Researcher: The site on this bacterial DUF2004 domain-containing protein is crowded with aspartates and glutamates, with exposed aromatic rings among them. A binder has to cover those rings while finding partners for carboxylates that water already serves well.

The target sequence is: MVSNADEIAKREKAARAAIRHAFGTEEDEFGATLFVSHHIDEIDANYWQAHLGSNKPEPVQILDLLELRSHWGDDGDDGIEVFDFTLPDSVTDYVLSVRFDEAGEVEDISMES

The starting minibinder, 65 residues long, is: VSRARRYARMLRSHLEKFARFARRVIRKFRRGRLTRAVIRRFIRSFRFIVDLLRRFLREVRRELQ

The predicted pose of the binder on its target:
């Protein structure tokens, strides 16, 4: 029997894997690929230096820096259908959202607010 | 590709997603299943579209001057 906390941890891991696999593909134009390129363009180099030790981050470093901000679903704030990731220290109001379908598979990855 | 064109494509894509989300919101309302969580996310989705429009217009202004 899988607890709700165990399912959340499982889905967070699956979401991070899906993000890395989608990055750079044509289908991910408005997902992880956009999130990375947007934030490289908009965030000050001092942020990258402080968090990554480099003022010129590589995409994989930015993806590894993502924190789970929240999860939610159509039925409420305790849902497990959508997982919102963002960057540390509230440097951005944007999130990278991963949506799961009814079968528990990743359905969509999108940069959102 | 110019930054203005990039934001225009983002705006179009998110407007299409917003239209689908709006239909889902209306359906949940009719069924008595609309929650505060869905309302908050719907409002944030709209705010993101406004942000994309502002960024698009900023880049258009730069290209004109």
């Amino acid at each position: 029997m899988v607890s709700n906390a165990d399912e959340i941890a499982k889905r967070e891991k699956a979401a991070r894997a899906a993000i890395r696999h989608a990055f750079g593909t044509e289908e991910d134009e408005f997902g992880a690929t956009l999130f990375v390129s947007h934030h490289i363009d908009e965030i000050d180099a001092n942020y990258w230096q402080a968090h990554l030790g480099s003022n010129k981050p590589e995409p994989v470093q930015i993806l590894d820096l993502l924190e789970l901000r929240s999860h939610w679903g159509d039925d409420g704030d305790d849902g497990i259908e959508v997982f919102d990731f963002t960057l540390p220290d509230s440097v951005t109001d944007y999130v990278l959202s991963v949506r799961f379908d009814e079968a528990g598979e990743v359905e969509d990855i999108s940069m959102e607010s | 590709v110019s930054r203005a064109r990039r934001y225009a494509r983002m705006l179009r894509s998110h407007l299409e997603k917003f239209a689908r989300f709006a239909r889902r919101v209306i359906r949940k309302f009719r069924r008595g299943r609309l929650t505060r969580a869905v309302i908050r996310r719907f409002i944030r989705s709209f705010r993101f579209i406004v942000d994309l429009l502002r960024r698009f217009l900023r880049e258009v202004r730069r290209e004109l001057q």

How do they meet?

Modeller: All structures and binding outcomes here come from computation, not measurement. The binder lays two arginine-rich helices across the site. On helix 1, R9 and K17 form salt bridges with target E29 and D108. The connecting loop meets the target's acidic loop around D74. On helix 2, R40 and R55 pair with target D77 and E42, and F48 rests against a patch that includes target Y94.

Researcher: Each step is compared with the best design so far, the reference. What comes of S13→Q with R61→L?

Modeller: The pair ranks about level with the start, which remains the reference. On helix 1, serine only grazes target F30, whereas the longer glutamine lies against the ring, with no evident reward. Position 61, on helix 2, makes no lasting target contact as either residue.

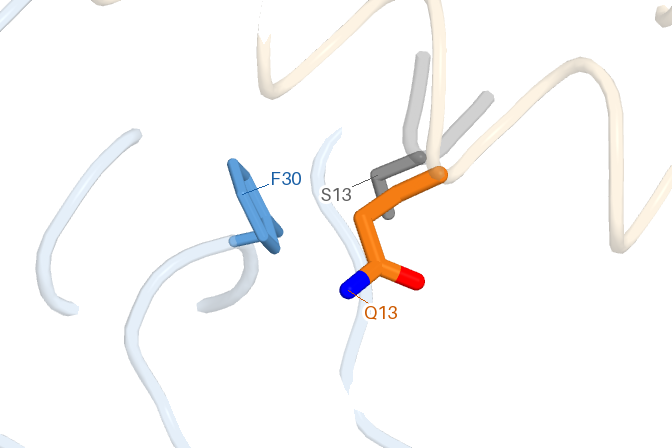
Binder S13→Q beside target F30, with the old side chain gray, the new one orange and the target's residues blue. In every panel, a dashed line is a polar contact in that particular model; some don't hold up in repeat predictions, and the text doesn't count them.

Researcher: And Y7→E with S13→P, both on helix 1?

Modeller: That is a predicted loss. Y7 has no steady partner and S13 hardly reaches target F30, and the variant cannot be placed reliably. Proline may disrupt the helix, or glutamate may be repelled by the acidic surface, but the two effects cannot be separated.

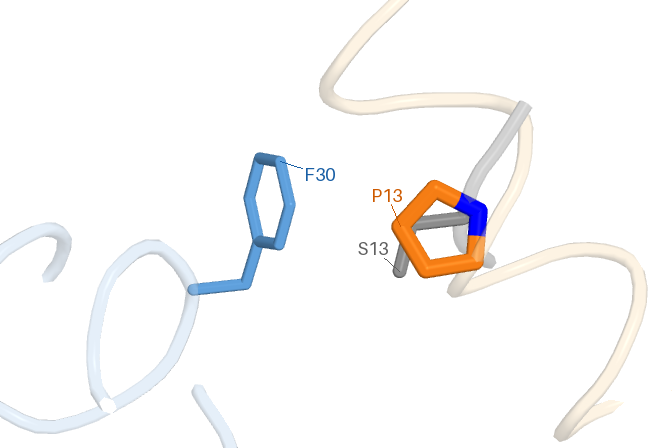
Binder S13→P next to target F30.

Researcher: What about K17→N together with R55→M?

Modeller: The variant scores below the reference. It removes the positive charges that pair with target D108 and E42, one from each helix. Its own contacts are uncertain, and neither mutation can be blamed alone.

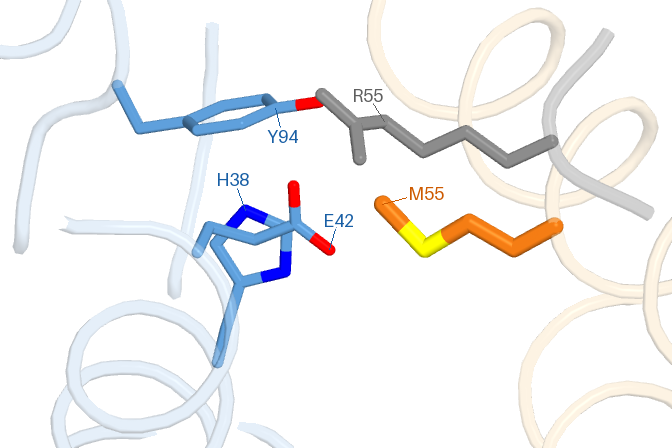
Binder R55→M with target H38, E42 and Y94.

Researcher: How does R41→H on helix 2 fare?

Modeller: Predicted affinity is about unchanged, so arginine stays. Both side chains have flat groups suited to an aromatic face, and both lie against target W72. Elsewhere, binder R6 gains contact with target L34 and D41, and binder R9 with target F30, while binder F48 loses target M111, for no net benefit.

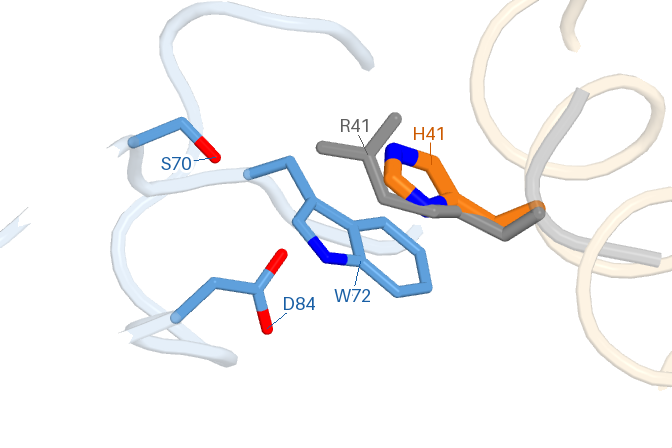
Binder R41→H among target S70, W72 and D84.

Researcher: And R55→K by itself?

Modeller: It scores about even and is not kept. Lysine retains the charge that arginine offers target E42, but the modelled placement is too uncertain to say whether the salt bridge survives.

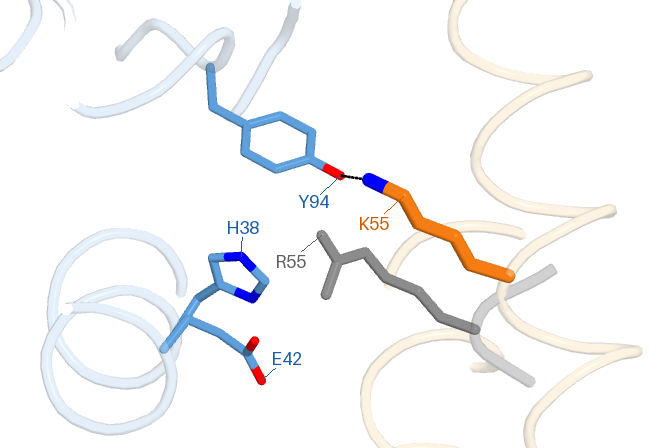
Binder R55→K near target H38, E42 and Y94.

Researcher: What happens with R24→L and R40→K?

Modeller: The design ranks lower. In the reference, binder R24 sits near the like charge of target R99, and binder R40 bridges to target D77. Leucine would remove a repulsion and lysine would keep a charge, so those contacts do not explain the loss, and there is no dependable new pose to consult.

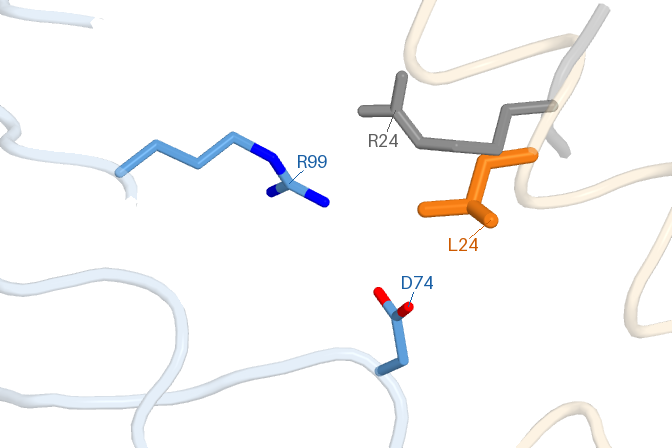
Binder R24→L with target D74 and R99.

Researcher: What does K17→M do alone?

Modeller: Predicted affinity falls. Methionine has roughly lysine's reach but cannot form its salt bridge to target D108. The new arrangement is unresolved, though the result suggests that this part of helix 1 needs a charged tip, consistent with the step containing K17→N.

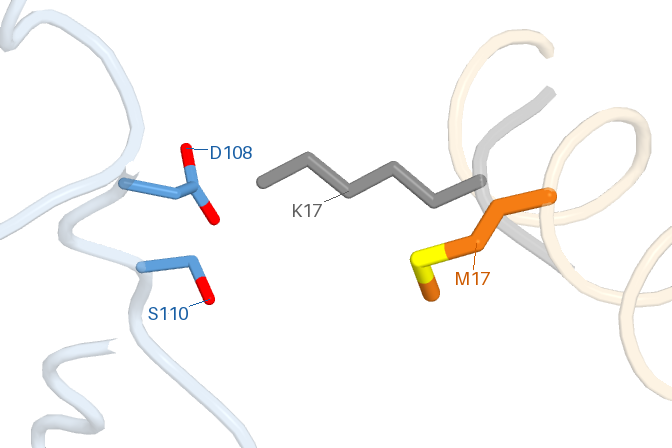
Binder K17→M beside target D108 and S110.

Researcher: What results from M10→A combined with V38→R?

Modeller: The two together roughly tie with the reference, so neither is carried forward. In the reference, M10 on helix 1 lies against the nonpolar side chains of target F30 and L34, and V38 on helix 2 touches target D74. Alanine shortens the first side chain, and arginine puts a long, positive one beside the acidic loop. The variant's contacts cannot be assigned reliably, and the tie could reflect either two neutral changes or opposing effects.

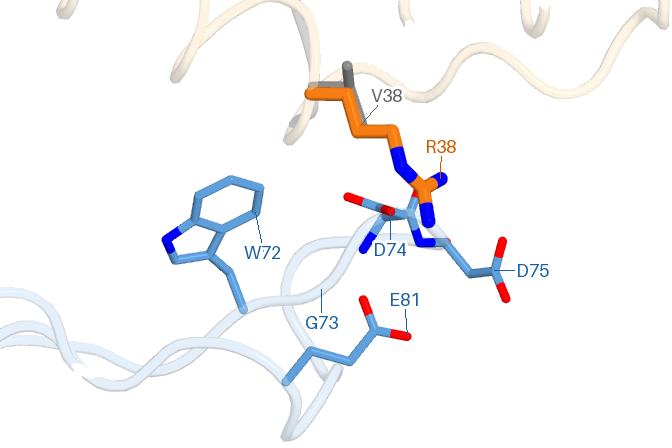
Binder V38→R, with the variant overlaid on the earlier design's pose, near target W72, G73, D74, D75 and E81.

Researcher: How about S13→H with R55→L?

Modeller: This is a large predicted gain, and it becomes the reference. Histidine sets its ring against target F30, which serine only brushes. Leucine gives up the bridge to target E42 and lightly touches target Y94. Meanwhile binder R6 bridges to target D41, binder Y7 hydrogen-bonds to target E42, and binder M10 leaves target F30.

Ring-to-ring packing may offer something glutamine does not, or removing arginine may free target E42 for helix 1. Neither mutation appears alone, so the credit belongs to the pair.

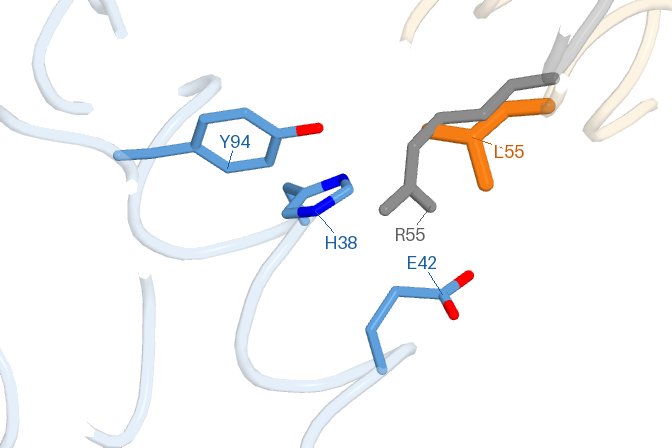
Binder R55→L beside target H38, E42 and Y94.

Researcher: What follows from F48→H on helix 2?

Modeller: Predicted affinity falls steeply, so phenylalanine stays. Its ring nestles among target Y94, M111, E112 and S113. No trustworthy pose emerges for histidine, but a smaller, more polar ring probably fills that patch less well and costs more to strip of water.

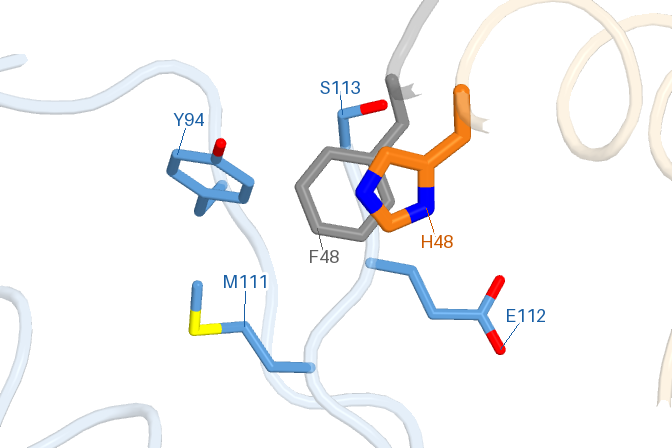
Binder F48→H with target Y94, M111, E112 and S113.

Researcher: And A37→M, near the start of helix 2?

Modeller: It is inferior by the score. Alanine fits closely against target G76, whereas methionine reaches target W72 and D77 instead. Binder T35 loses target D75, and the distant binder R3 and Y7 lose target E42. The added bulk may shift the whole binder.

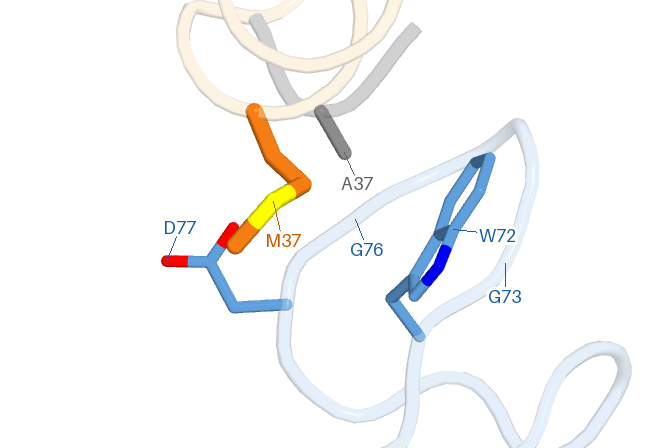
Binder A37→M beside target W72, G73, G76 and D77.

Researcher: Where does K17→R rank?

Modeller: Lower than the reference. Lysine now bridges to target D108 and E112 and hydrogen-bonds to target S110. Arginine keeps the bridges but drops the hydrogen bond. Binder M10, R24 and K28 gain contacts, while binder R3, R6 and Y7 lose theirs to target D41 and E42. Charge alone seems insufficient, and lysine's compact tip may fit better.

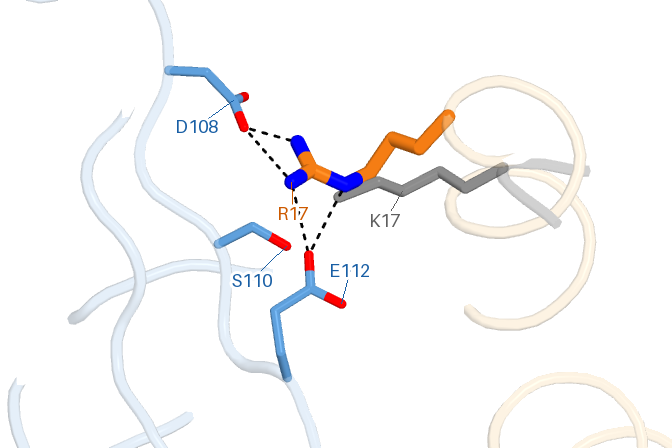
Binder K17→R with target D108, S110 and E112.

Researcher: What is the outcome of H14→Q on helix 1?

Modeller: It scores above the reference and replaces it. Histidine hydrogen-bonds to the backbone of target M111, while glutamine only skims target M111 and E112. Binder R24 gains a bridge to target D74, but binder K17 loses target D108 and binder E59 approaches the like charge of target E42. These mixed changes do not readily explain the gain.

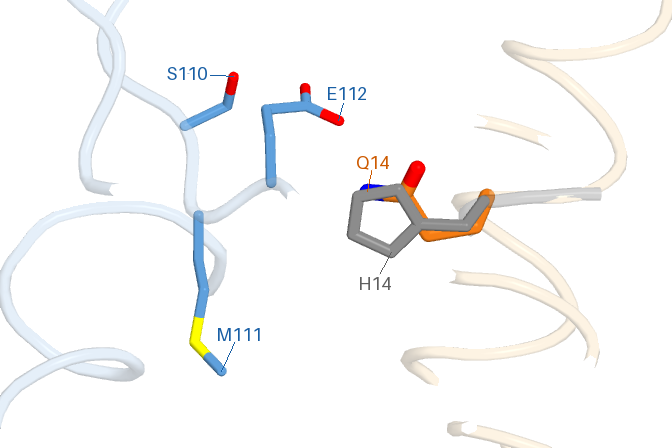
Binder H14→Q near target S110, M111 and E112.

Researcher: And R24→K?

Modeller: The ranking hardly moves, and arginine is retained. Either residue bridges to target D74 while sitting near target R99, so the balance of attraction and repulsion looks much the same.

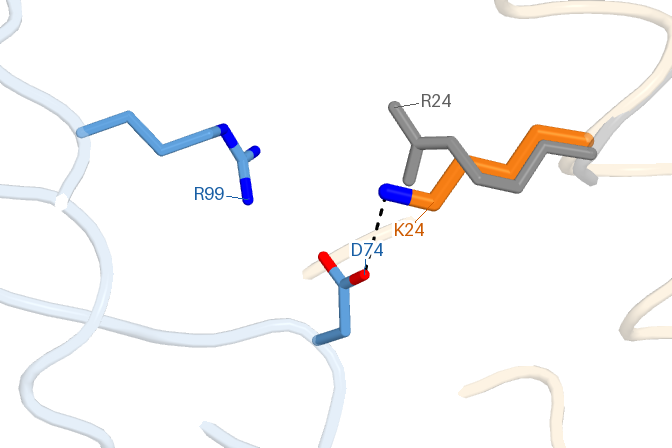
Binder R24→K beside target D74 and R99.

Researcher: What does V38→R do on its own?

Modeller: It brings a large predicted loss. Valine rests against target D74. Arginine forms a salt bridge there but also comes near target R99, and binder K28 and T35 lose their packing against target D74 and D75. Although binder R24 moves clear of target R99, the new bridge apparently cannot pay for fresh repulsion and a disturbed loop fit.

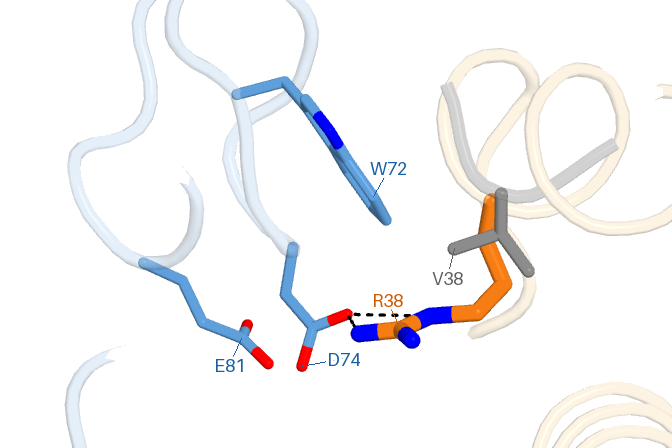
Binder V38→R with target W72, D74 and E81.

Researcher: And M10→A on its own?

Modeller: Predicted affinity rises sharply, making this the reference. Methionine touches target F30 and L34, and alanine keeps only F30. Around it, binder R6 settles against target S37, binder R9 against target F30, and binder Q14 hydrogen-bonds to target E112. The smaller side chain plausibly lets helix 1 seat more closely. In the earlier pairing, V38→R may have cancelled this benefit, though the reference differs.

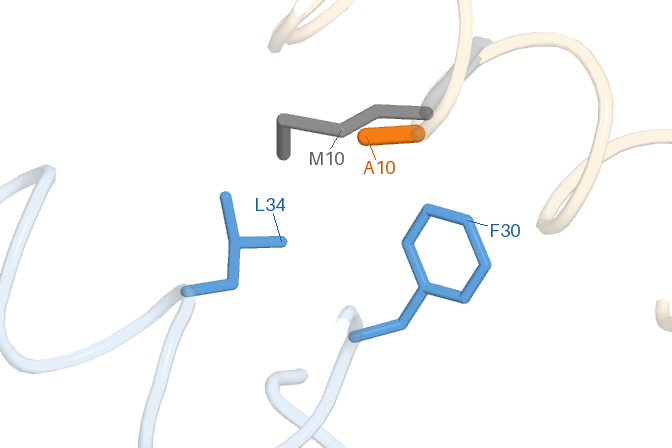
Binder M10→A next to target F30 and L34.

Researcher: Which design is best overall?

Modeller: The one carrying M10→A, S13→H, H14→Q and R55→L. It ranks far higher than the start, and its interface is predicted with confidence.

Its sequence is: VSRARRYARALRHQLEKFARFARRVIRKFRRGRLTRAVIRRFIRSFRFIVDLLRLFLREVRRELQ

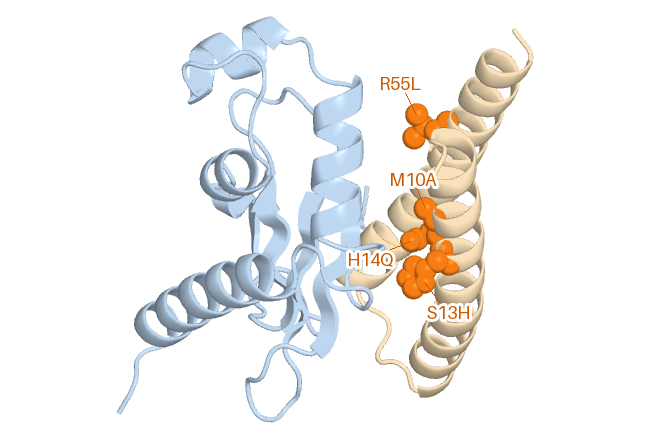
The whole final complex, with the target pale blue, the binder pale orange and side chains that differ from the start as orange spheres.

Researcher: So what does this target want from a binder?

Modeller: The predictions favor close packing surrounded by well-placed positive charges. The clearest preferences are phenylalanine at binder position 48 against the target Y94 and M111 patch, lysine at 17 facing target S110 and E112, and alanine at 10 against target F30. Compact residues, alanine at 37 and valine at 38, suit the acidic loop. Glutamine is favored at 14, as is the combination of histidine at 13 and leucine at 55, which end up against target F30 and H38 respectively.

Around these, binder R3 and R6 pair with target D41, binder R9 with target E29, binder R24 and K28 with target D74, and binder R40, R41 and R58 with target D77, D84 and E42, though most of these bridges are not tested individually. Position 24 accepts lysine, and 41 accepts histidine in the starting design.

The predictions disfavor histidine at 48, methionine or arginine at 17, long side chains at 10, 37 or 38, and proline at 13 combined with glutamate at 7. Even on so acidic a surface, they favor preserving the fit over forcing in another salt bridge.